Researcher: The target is beta-microseminoprotein from Archelosauria, possibly just one domain of it. Its sequence is: MNTILACLLALAISMPLSDAYCVFSPFEPGMSNGVVVGCLDKEGNVHEFDSHWRTEDCNDCSCSKTGISCCASSMNPVDYDKEKCESIFNQETCSYKVVEKDDHSKECPVNSWVG

The starting design is an 83-residue minibinder: RRRRSRRRRRRRRRQLRIIAEVFYEFYEELQAAAKNGTLSEEVAAKMVAKALEKLTSRARLSKAQFKYLKDAFELLASAVLNQ

Predicted structure:
Amino acid sequence: MNTILACLLALAISMPLSDAYCVFSPFEPGMSNGVVVGCLDKEGNVHEFDSHWRTEDCNDCSCSKTGISCCASSMNPVDYDKEKCESIFNQETCSYKVVEKDDHSKECPVNSWVG
Amino acid sequence: RRRRSRRRRRRRRRQLRIIAEVFYEFYEELQAAAKNGTLSEEVAAKMVAKALEKLTSRARLSKAQFKYLKDAFELLASAVLNQ
């Protein structure tokens, strides 16, 4: 018992912290022709087992027999010149870019990202 | 810089405490069901799902952490089920 927990914690420590995170929804059976083929999401859509998709709010989701796992798909810029630059979210690409406040055609350097 | 490092250590400590708490509850329930003869593949899957839901609602897990923990819980459930 304690050995298994120690291994879990040691590996969790080795992974970087993130401001982006995951949400898990317990399994609800998705049916086709009377047969379970995957997961039923909260909107009534059926996703086959092992399928992957991206939601409109920029989450990457997958279906397994335990349920639906969704994790944020974007990385957030956290270290840049906040005085001269601002971040802009592009919904189509599910990504941020950091540009000069006075000229959005000019990108700013970003020293670190979280996701 | 020292303030950022201390804040990150506090977030890490809370994250690890939540993982430990959820793991203990999960493992105790799993073992109890096995001992009582009520553990089945379906029951085990529901216990894993419950644990994963608790983890993600209580802690901010990165994609890598979540994938690792999900695989670990599923493997453990399978191991207990097949004893």

Where does it sit?

Modeller: Its three helices cover the target's hydrophobic N-terminal helix, the loop after it, and strands around Phe24 and Cys71. All structures and binding effects here are computed predictions, with no experimental measurements behind them.

Researcher: Take the binder swaps T56F and A72M. Thr56 in helix 2 touches target Cys22 and Val23 and hydrogen-bonds to Phe24's backbone. Binder Ala72 grazes target Leu8.

Modeller: That is a large predicted loss, with no reliable placement of the binder. Phenylalanine cannot make threonine's side-chain hydrogen bond, which may matter, but either swap could be responsible.

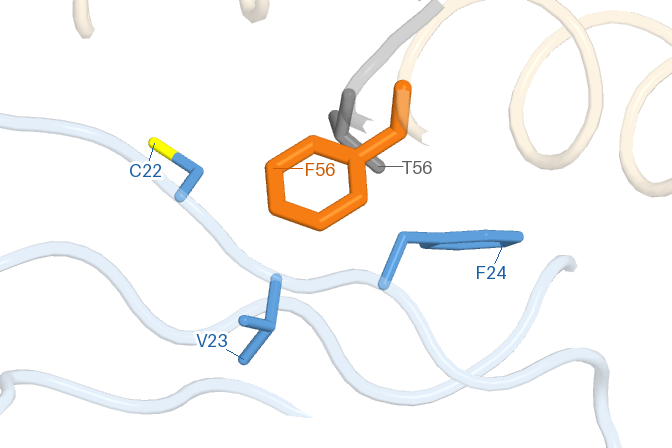
T56F, with the old side chain gray, the new one orange, and target Cys22, Val23 and Phe24 blue. Here and below, any dashes link polar atoms that lie close in one sampled model; the text follows the consensus of the predictions, so the two can differ.

Researcher: What about R12V, A49F and T56L? Arg12 in helix 1 bonds to the target backbone at Ala12, Ile13 and Met15. Binder Ala49 touches target Phe24 and Pro26, near the threonine's site.

Modeller: They are predicted to weaken binding greatly. Valine touches target Ile13 and Leu17 without those bonds, phenylalanine adds Ser25, and leucine only skims the strand. Losing hydrogen bonds at both sites plausibly outweighs the added hydrophobic surface.

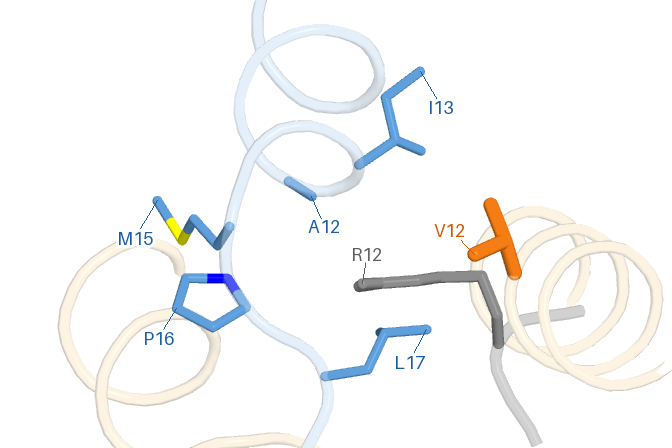
R12V beside target Ala12, Ile13, Met15 and Leu17.

Researcher: And R12Y with A49G, replacing that same backbone-bonding arginine and the alanine against target Phe24?

Modeller: A predicted gain, making this the running best. Tyr12 lies against target Ile13 and Leu17 and bonds to Met15's backbone. Binder Gly49 makes little contact, while Ser62 gains a bond to target Pro16's backbone. Tyrosine may suit a patch offering both greasy side chains and exposed backbone, though neither swap is isolated.

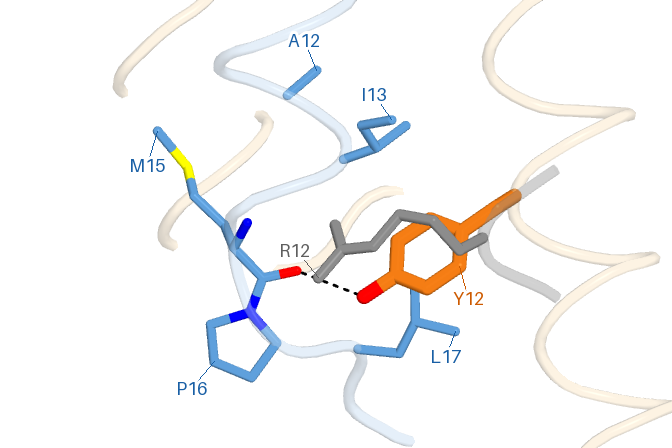
R12Y beside target Ile13, Met15, Pro16 and Leu17.

Researcher: Building on that, Q15M, I18V and Y68F? Gln15 grazes target Leu17, binder Ile18 has no lasting contact, and Tyr68 in helix 3 covers target Leu8, Leu11 and Met15.

Modeller: Predicted binding is essentially unchanged, so these are not kept. Methionine reaches target Ala12 and Ile13, valine stays uninvolved, and phenylalanine keeps tyrosine's partners, suggesting the hydroxyl is dispensable. Binder Ser62 loses its bond.

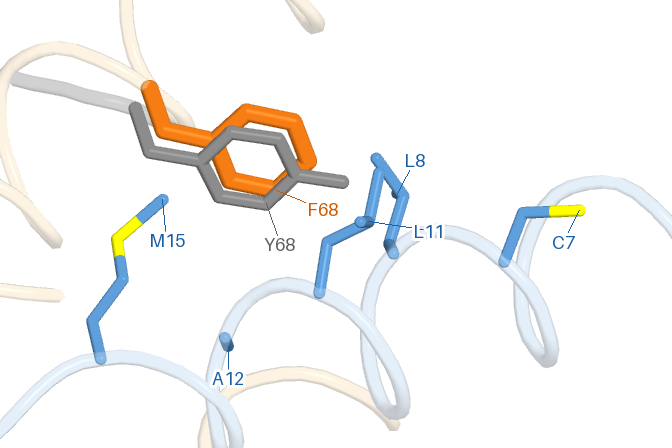
Y68F beside target Leu8, Leu11 and Met15.

Researcher: How about F23S, Y24F and F66W? Phe23 covers target Met1, Ile4, Leu5 and Leu8. Binder Tyr24 bonds to target Asn2, and Phe66 meets target Cys22, Phe24 and Ser69.

Modeller: The predicted loss is large, and no dependable complex emerges. Serine presumably leaves the target helix poorly covered, though the missing tyrosine hydroxyl or bulkier tryptophan could contribute.

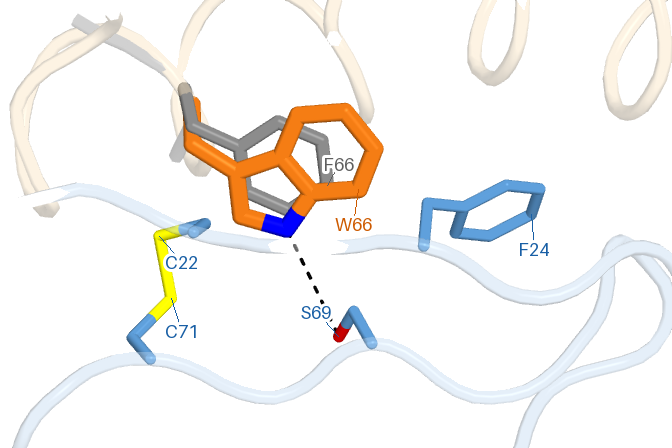
F66W beside target Cys22, Phe24, Ser69 and Cys71.

Researcher: I19L and K63Q? Ile19 rests on target Leu9, and Lys63 in helix 3 lies against target Cys22 and Cys71.

Modeller: Binding is predicted to weaken sharply. Leucine retains target Leu9, but glutamine keeps only Cys71. Binder Tyr12, Leu16 and Ala20 also lose contacts. Lysine's longer hydrocarbon stretch may fit the cysteines better, or leucine's different branching may shift helix 1.

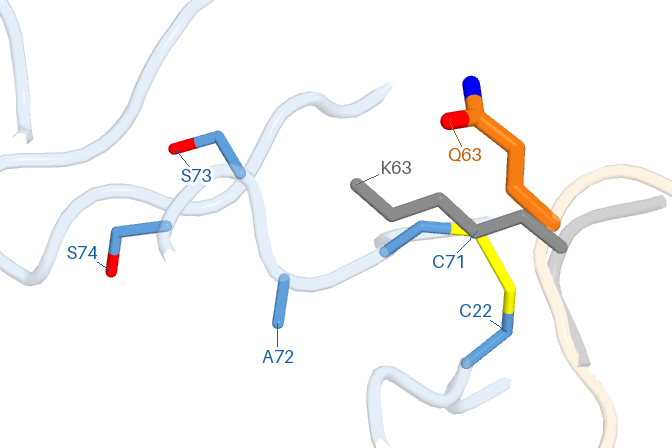
K63Q beside target Cys22 and Cys71.

Researcher: F23N and Y68H replace the rings covering the target from Met1 to Leu8 and from Leu8 to Met15. What happens?

Modeller: A large predicted loss. Asparagine retains only target Leu8, and histidine only Met15. Binder Ala72 and Phe73 pick up target Leu8, but bonds to the target loop disappear. Smaller, polar side chains probably cover this greasy helix poorly.

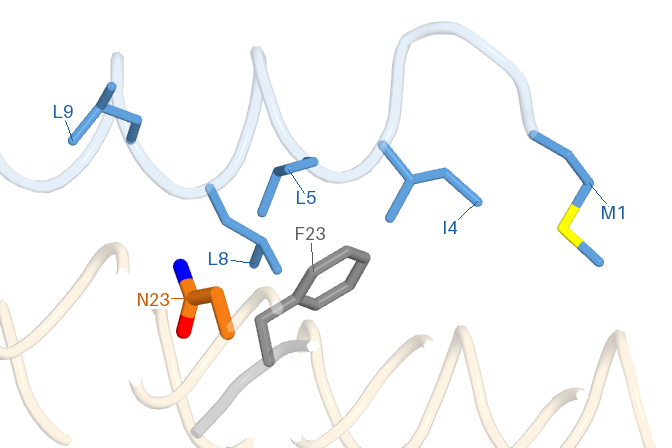
F23N beside target Met1, Ile4, Leu5 and Leu8.

Researcher: Consider A20G, F66W and Y68I. Ala20 touches target Leu5, binder Phe66 sits on the strands, and Tyr68 on the target helix.

Modeller: These are predicted to weaken binding. Tryptophan adds a bond to target Ser69 and isoleucine adds Ala12, but glycine loses contact, and binder Leu16 and Ile19 leave target Leu9. Glycine may loosen helix 1 enough to outweigh the additions.

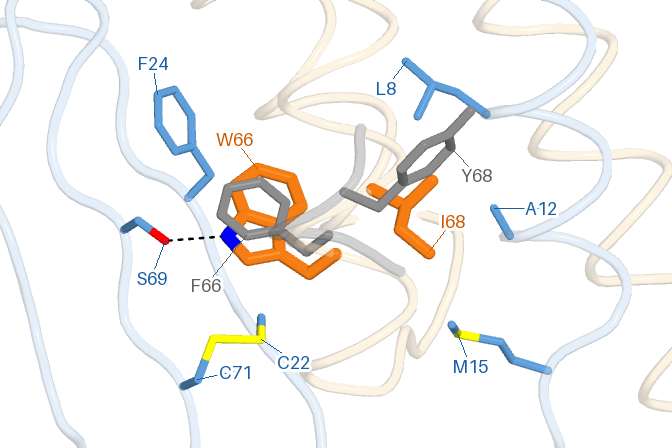
Y68I and F66W beside target Leu8, Met15, Phe24 and Ser69.

Researcher: R60Y, L61S and Q65K? In the binder's loop, Arg60 touches target Tyr21 and Leu61 pairs backbones with target Cys22. Binder Gln65 bonds to target Ala12's backbone and touches Met15.

Modeller: The result is a large predicted loss, without a trustworthy binding geometry. The swaps might disturb the backbone bonding around this loop, but there are no reliable contacts to confirm it.

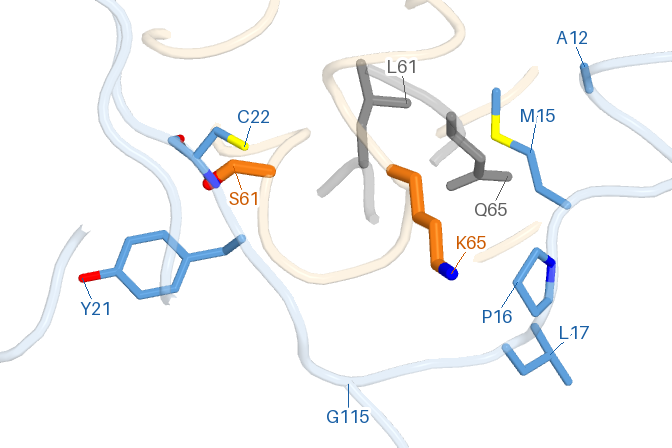
Q65K and L61S beside target Ala12, Met15, Tyr21 and Cys22.

Researcher: What of Y12L, Y27L and Q65F? Tyr12 and Gln65 both bond to the target backbone, and Tyr27 touches target Met1.

Modeller: They bring a predicted loss. Leu12 keeps only target Ile13, binder Leu27 disengages, and Phe65 touches target Leu11, Ala12 and Met15 without a hydrogen bond. Hydrophobic contact alone seems a poor substitute where the target helix ends and exposes its backbone.

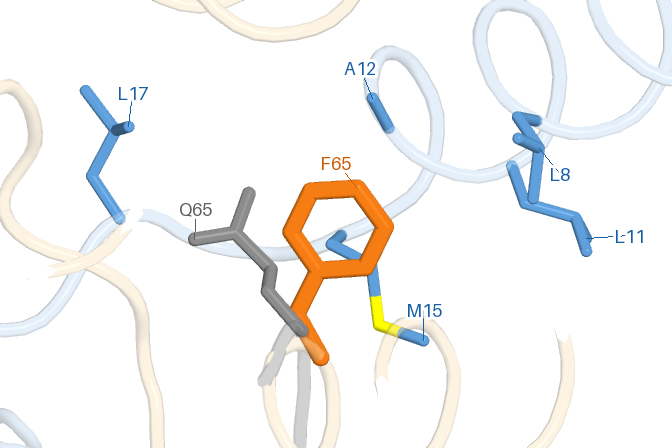
Q65F beside target Leu11, Ala12 and Met15.

Researcher: Y12R and A45N? Tyr12 lies on target Ile13 and Leu17, while Ala45 in helix 2 just brushes target Lys65 and Thr66.

Modeller: There is no appreciable predicted change, and the running best stands. Arginine recovers its original backbone bonds, asparagine settles against target Lys65 and Thr66, and binder Ser62 loses its bond. Position 12 appears to accept either long hydrogen-bond donor.

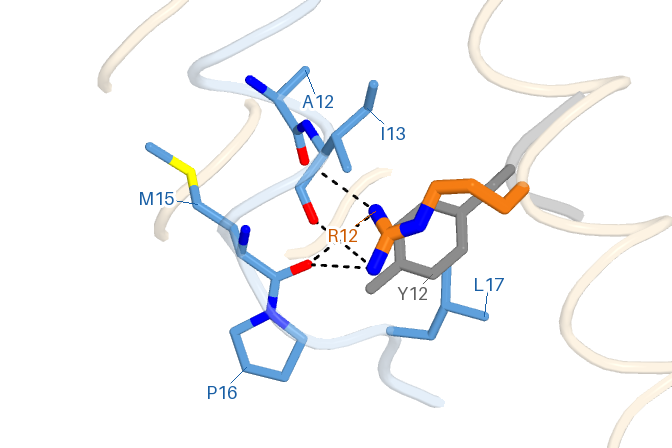
Y12R beside target Ala12, Ile13, Met15 and Leu17.

Researcher: And L16V, F23V and E53D? Leu16 touches target Leu9 and Ile13, binder Phe23 covers the start of the target helix, and Glu53 meets target Pro26.

Modeller: This variant is predicted to weaken binding. Val16 loses target Leu9, the valine at binder position 23 reaches only target Leu8 and Leu9, and aspartate keeps Pro26. Bonds to the target loop also go. Valine is probably too short at these sites, and it favors helices less.

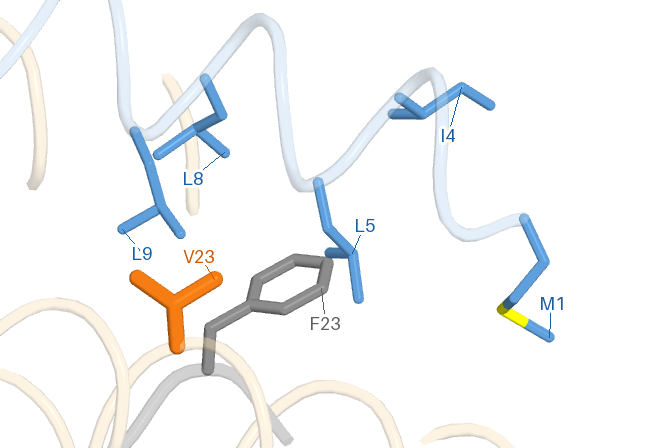
F23V beside target Met1, Ile4, Leu5, Leu8 and Leu9.

Researcher: L16I, L61M and F73Y? Leu16 bridges target Leu9 and Ile13, binder Leu61 pairs with target Cys22, and Phe73 grazes target Leu8.

Modeller: A predicted loss follows. Isoleucine keeps only target Ile13, methionine loses the backbone pairing, and tyrosine makes no lasting contact. Binder Arg8 and Arg11 also leave target Leu17. Shape may matter here even when hydrophobic character is preserved.

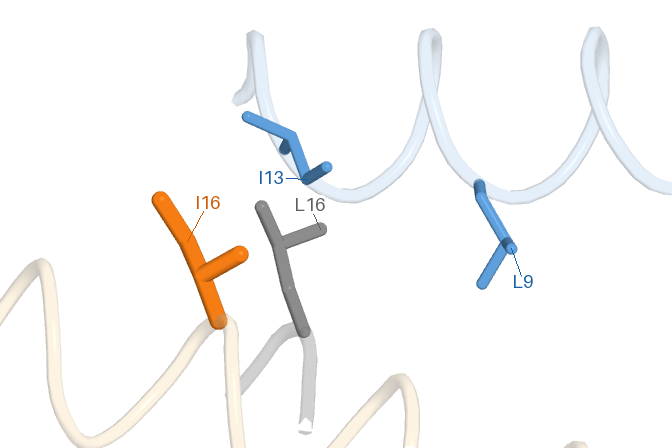
L16I beside target Leu9 and Ile13.

Researcher: How do L61V, K63Q and A72S fare? Leu61 and Lys63 both engage target Cys22, and Ala72 skims target Leu8.

Modeller: They give a large predicted loss. Valine preserves the backbone pairing and serine touches target Leu8, but glutamine again drops Cys22, and binder Arg11 and Tyr12 lose contacts. Both K63Q variants fare badly, which casts suspicion on that swap without isolating it.

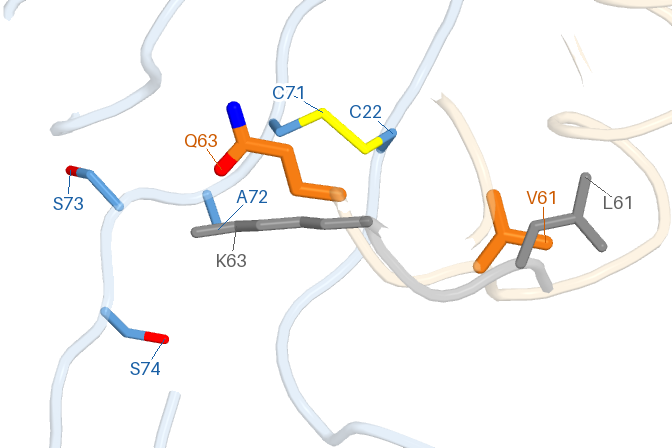
K63Q and L61V beside target Cys22 and Cys71.

Researcher: R1S, A45N and Y68F? Binder Arg1 has no stable partner, Ala45 brushes target Lys65 and Thr66, and binder Tyr68 covers target Leu8, Leu11 and Met15.

Modeller: Together they are predicted to strengthen binding, and all join the running best. Serine stays off the interface, asparagine rests against target Lys65 and Thr66, and phenylalanine keeps the same hydrophobic partners. Fuller loop contact and a less polar ring may help. However, A45N and Y68F each appear in a neutral variant too, so the contacts do not fully explain the gain.

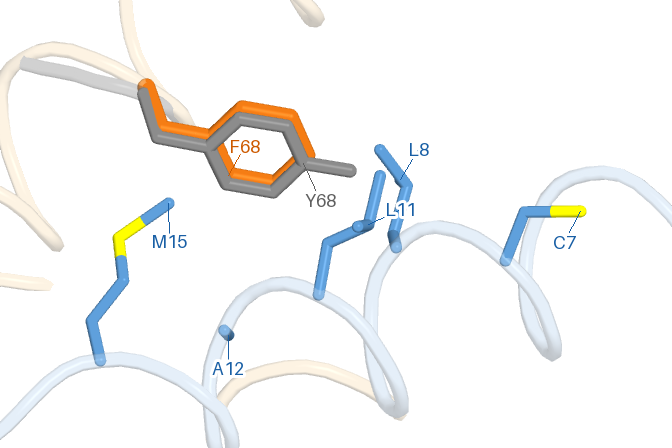
Y68F beside target Leu8, Leu11, Ala12 and Met15.

Researcher: From there, Y12K and T56F? Tyr12 bonds to target Met15's backbone. Binder Thr56 lies along target Cys22 to Phe24, bonding to the latter's backbone.

Modeller: The pair is predicted to weaken binding severely. Lysine bonds to target Ile13's backbone instead and touches Leu17. Phenylalanine keeps the strand contacts but lacks the hydrogen bond, again suggesting that threonine's hydroxyl matters.

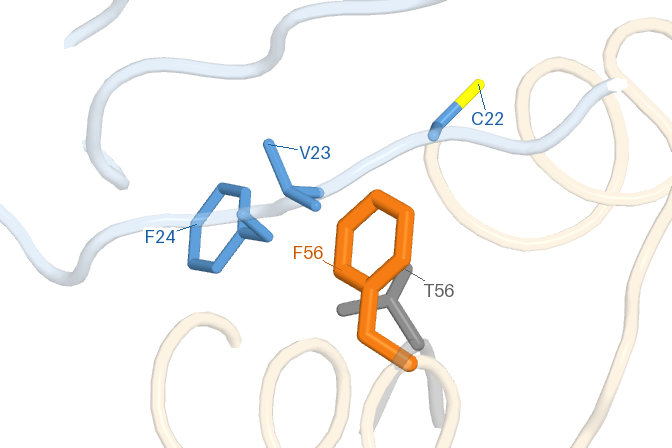
T56F beside target Cys22, Val23 and Phe24.

Researcher: What about N45P, G49F and F68M? Asn45 touches target Lys65 and Thr66, binder Gly49 grazes target Phe24, Pro26 and Thr66, and binder Phe68 covers the target helix.

Modeller: That is a large predicted loss, with no credible bound arrangement. Proline could distort helix 2 and phenylalanine could crowd the target, though both are inferences.

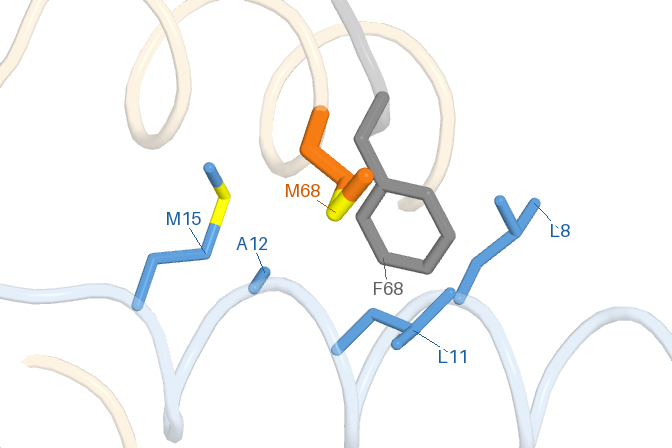
F68M beside target Leu8, Leu11, Ala12 and Met15.

Researcher: Which design is best overall?

Modeller: The one carrying R1S, R12Y, A45N, A49G and Y68F, a predicted gain over the start with a confidently modelled interface: SRRRSRRRRRRYRRQLRIIAEVFYEFYEELQAAAKNGTLSEEVANKMVGKALEKLTSRARLSKAQFKFLKDAFELLASAVLNQ

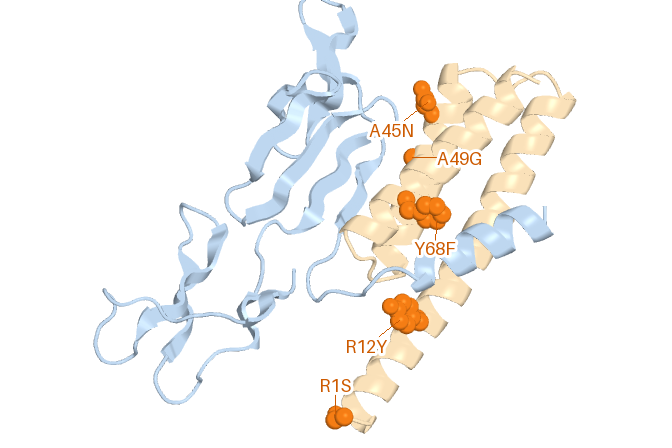
The whole final complex, with the target pale blue, the binder pale orange, and side chains that differ from the start as orange spheres.

Researcher: So what does this target want from a binder?

Modeller: The swaps come in groups, so each position's preference is inferred. Along the target helix, the predictions favor broad hydrophobic cover from binder Leu16, Ile19, Ala20, Phe23, Tyr24 and Tyr27, with phenylalanine or tyrosine at 68. Where the target exposes backbone, they favor side chains that both touch it and hydrogen-bond: tyrosine or arginine at binder position 12, Gln65 and Thr56.

Around the target strands, they favor binder Leu61 with its backbone pairing, the long Lys63, aromatic Phe66 and a small residue at 49, with Asn45 against the neighboring target loop. They disfavor small or polar replacements for binder Phe23, beta-branched residues at 16, purely hydrophobic residues at 12, 56 or 65, glutamine at 63, and probably bulk at 49 or proline within helix 2.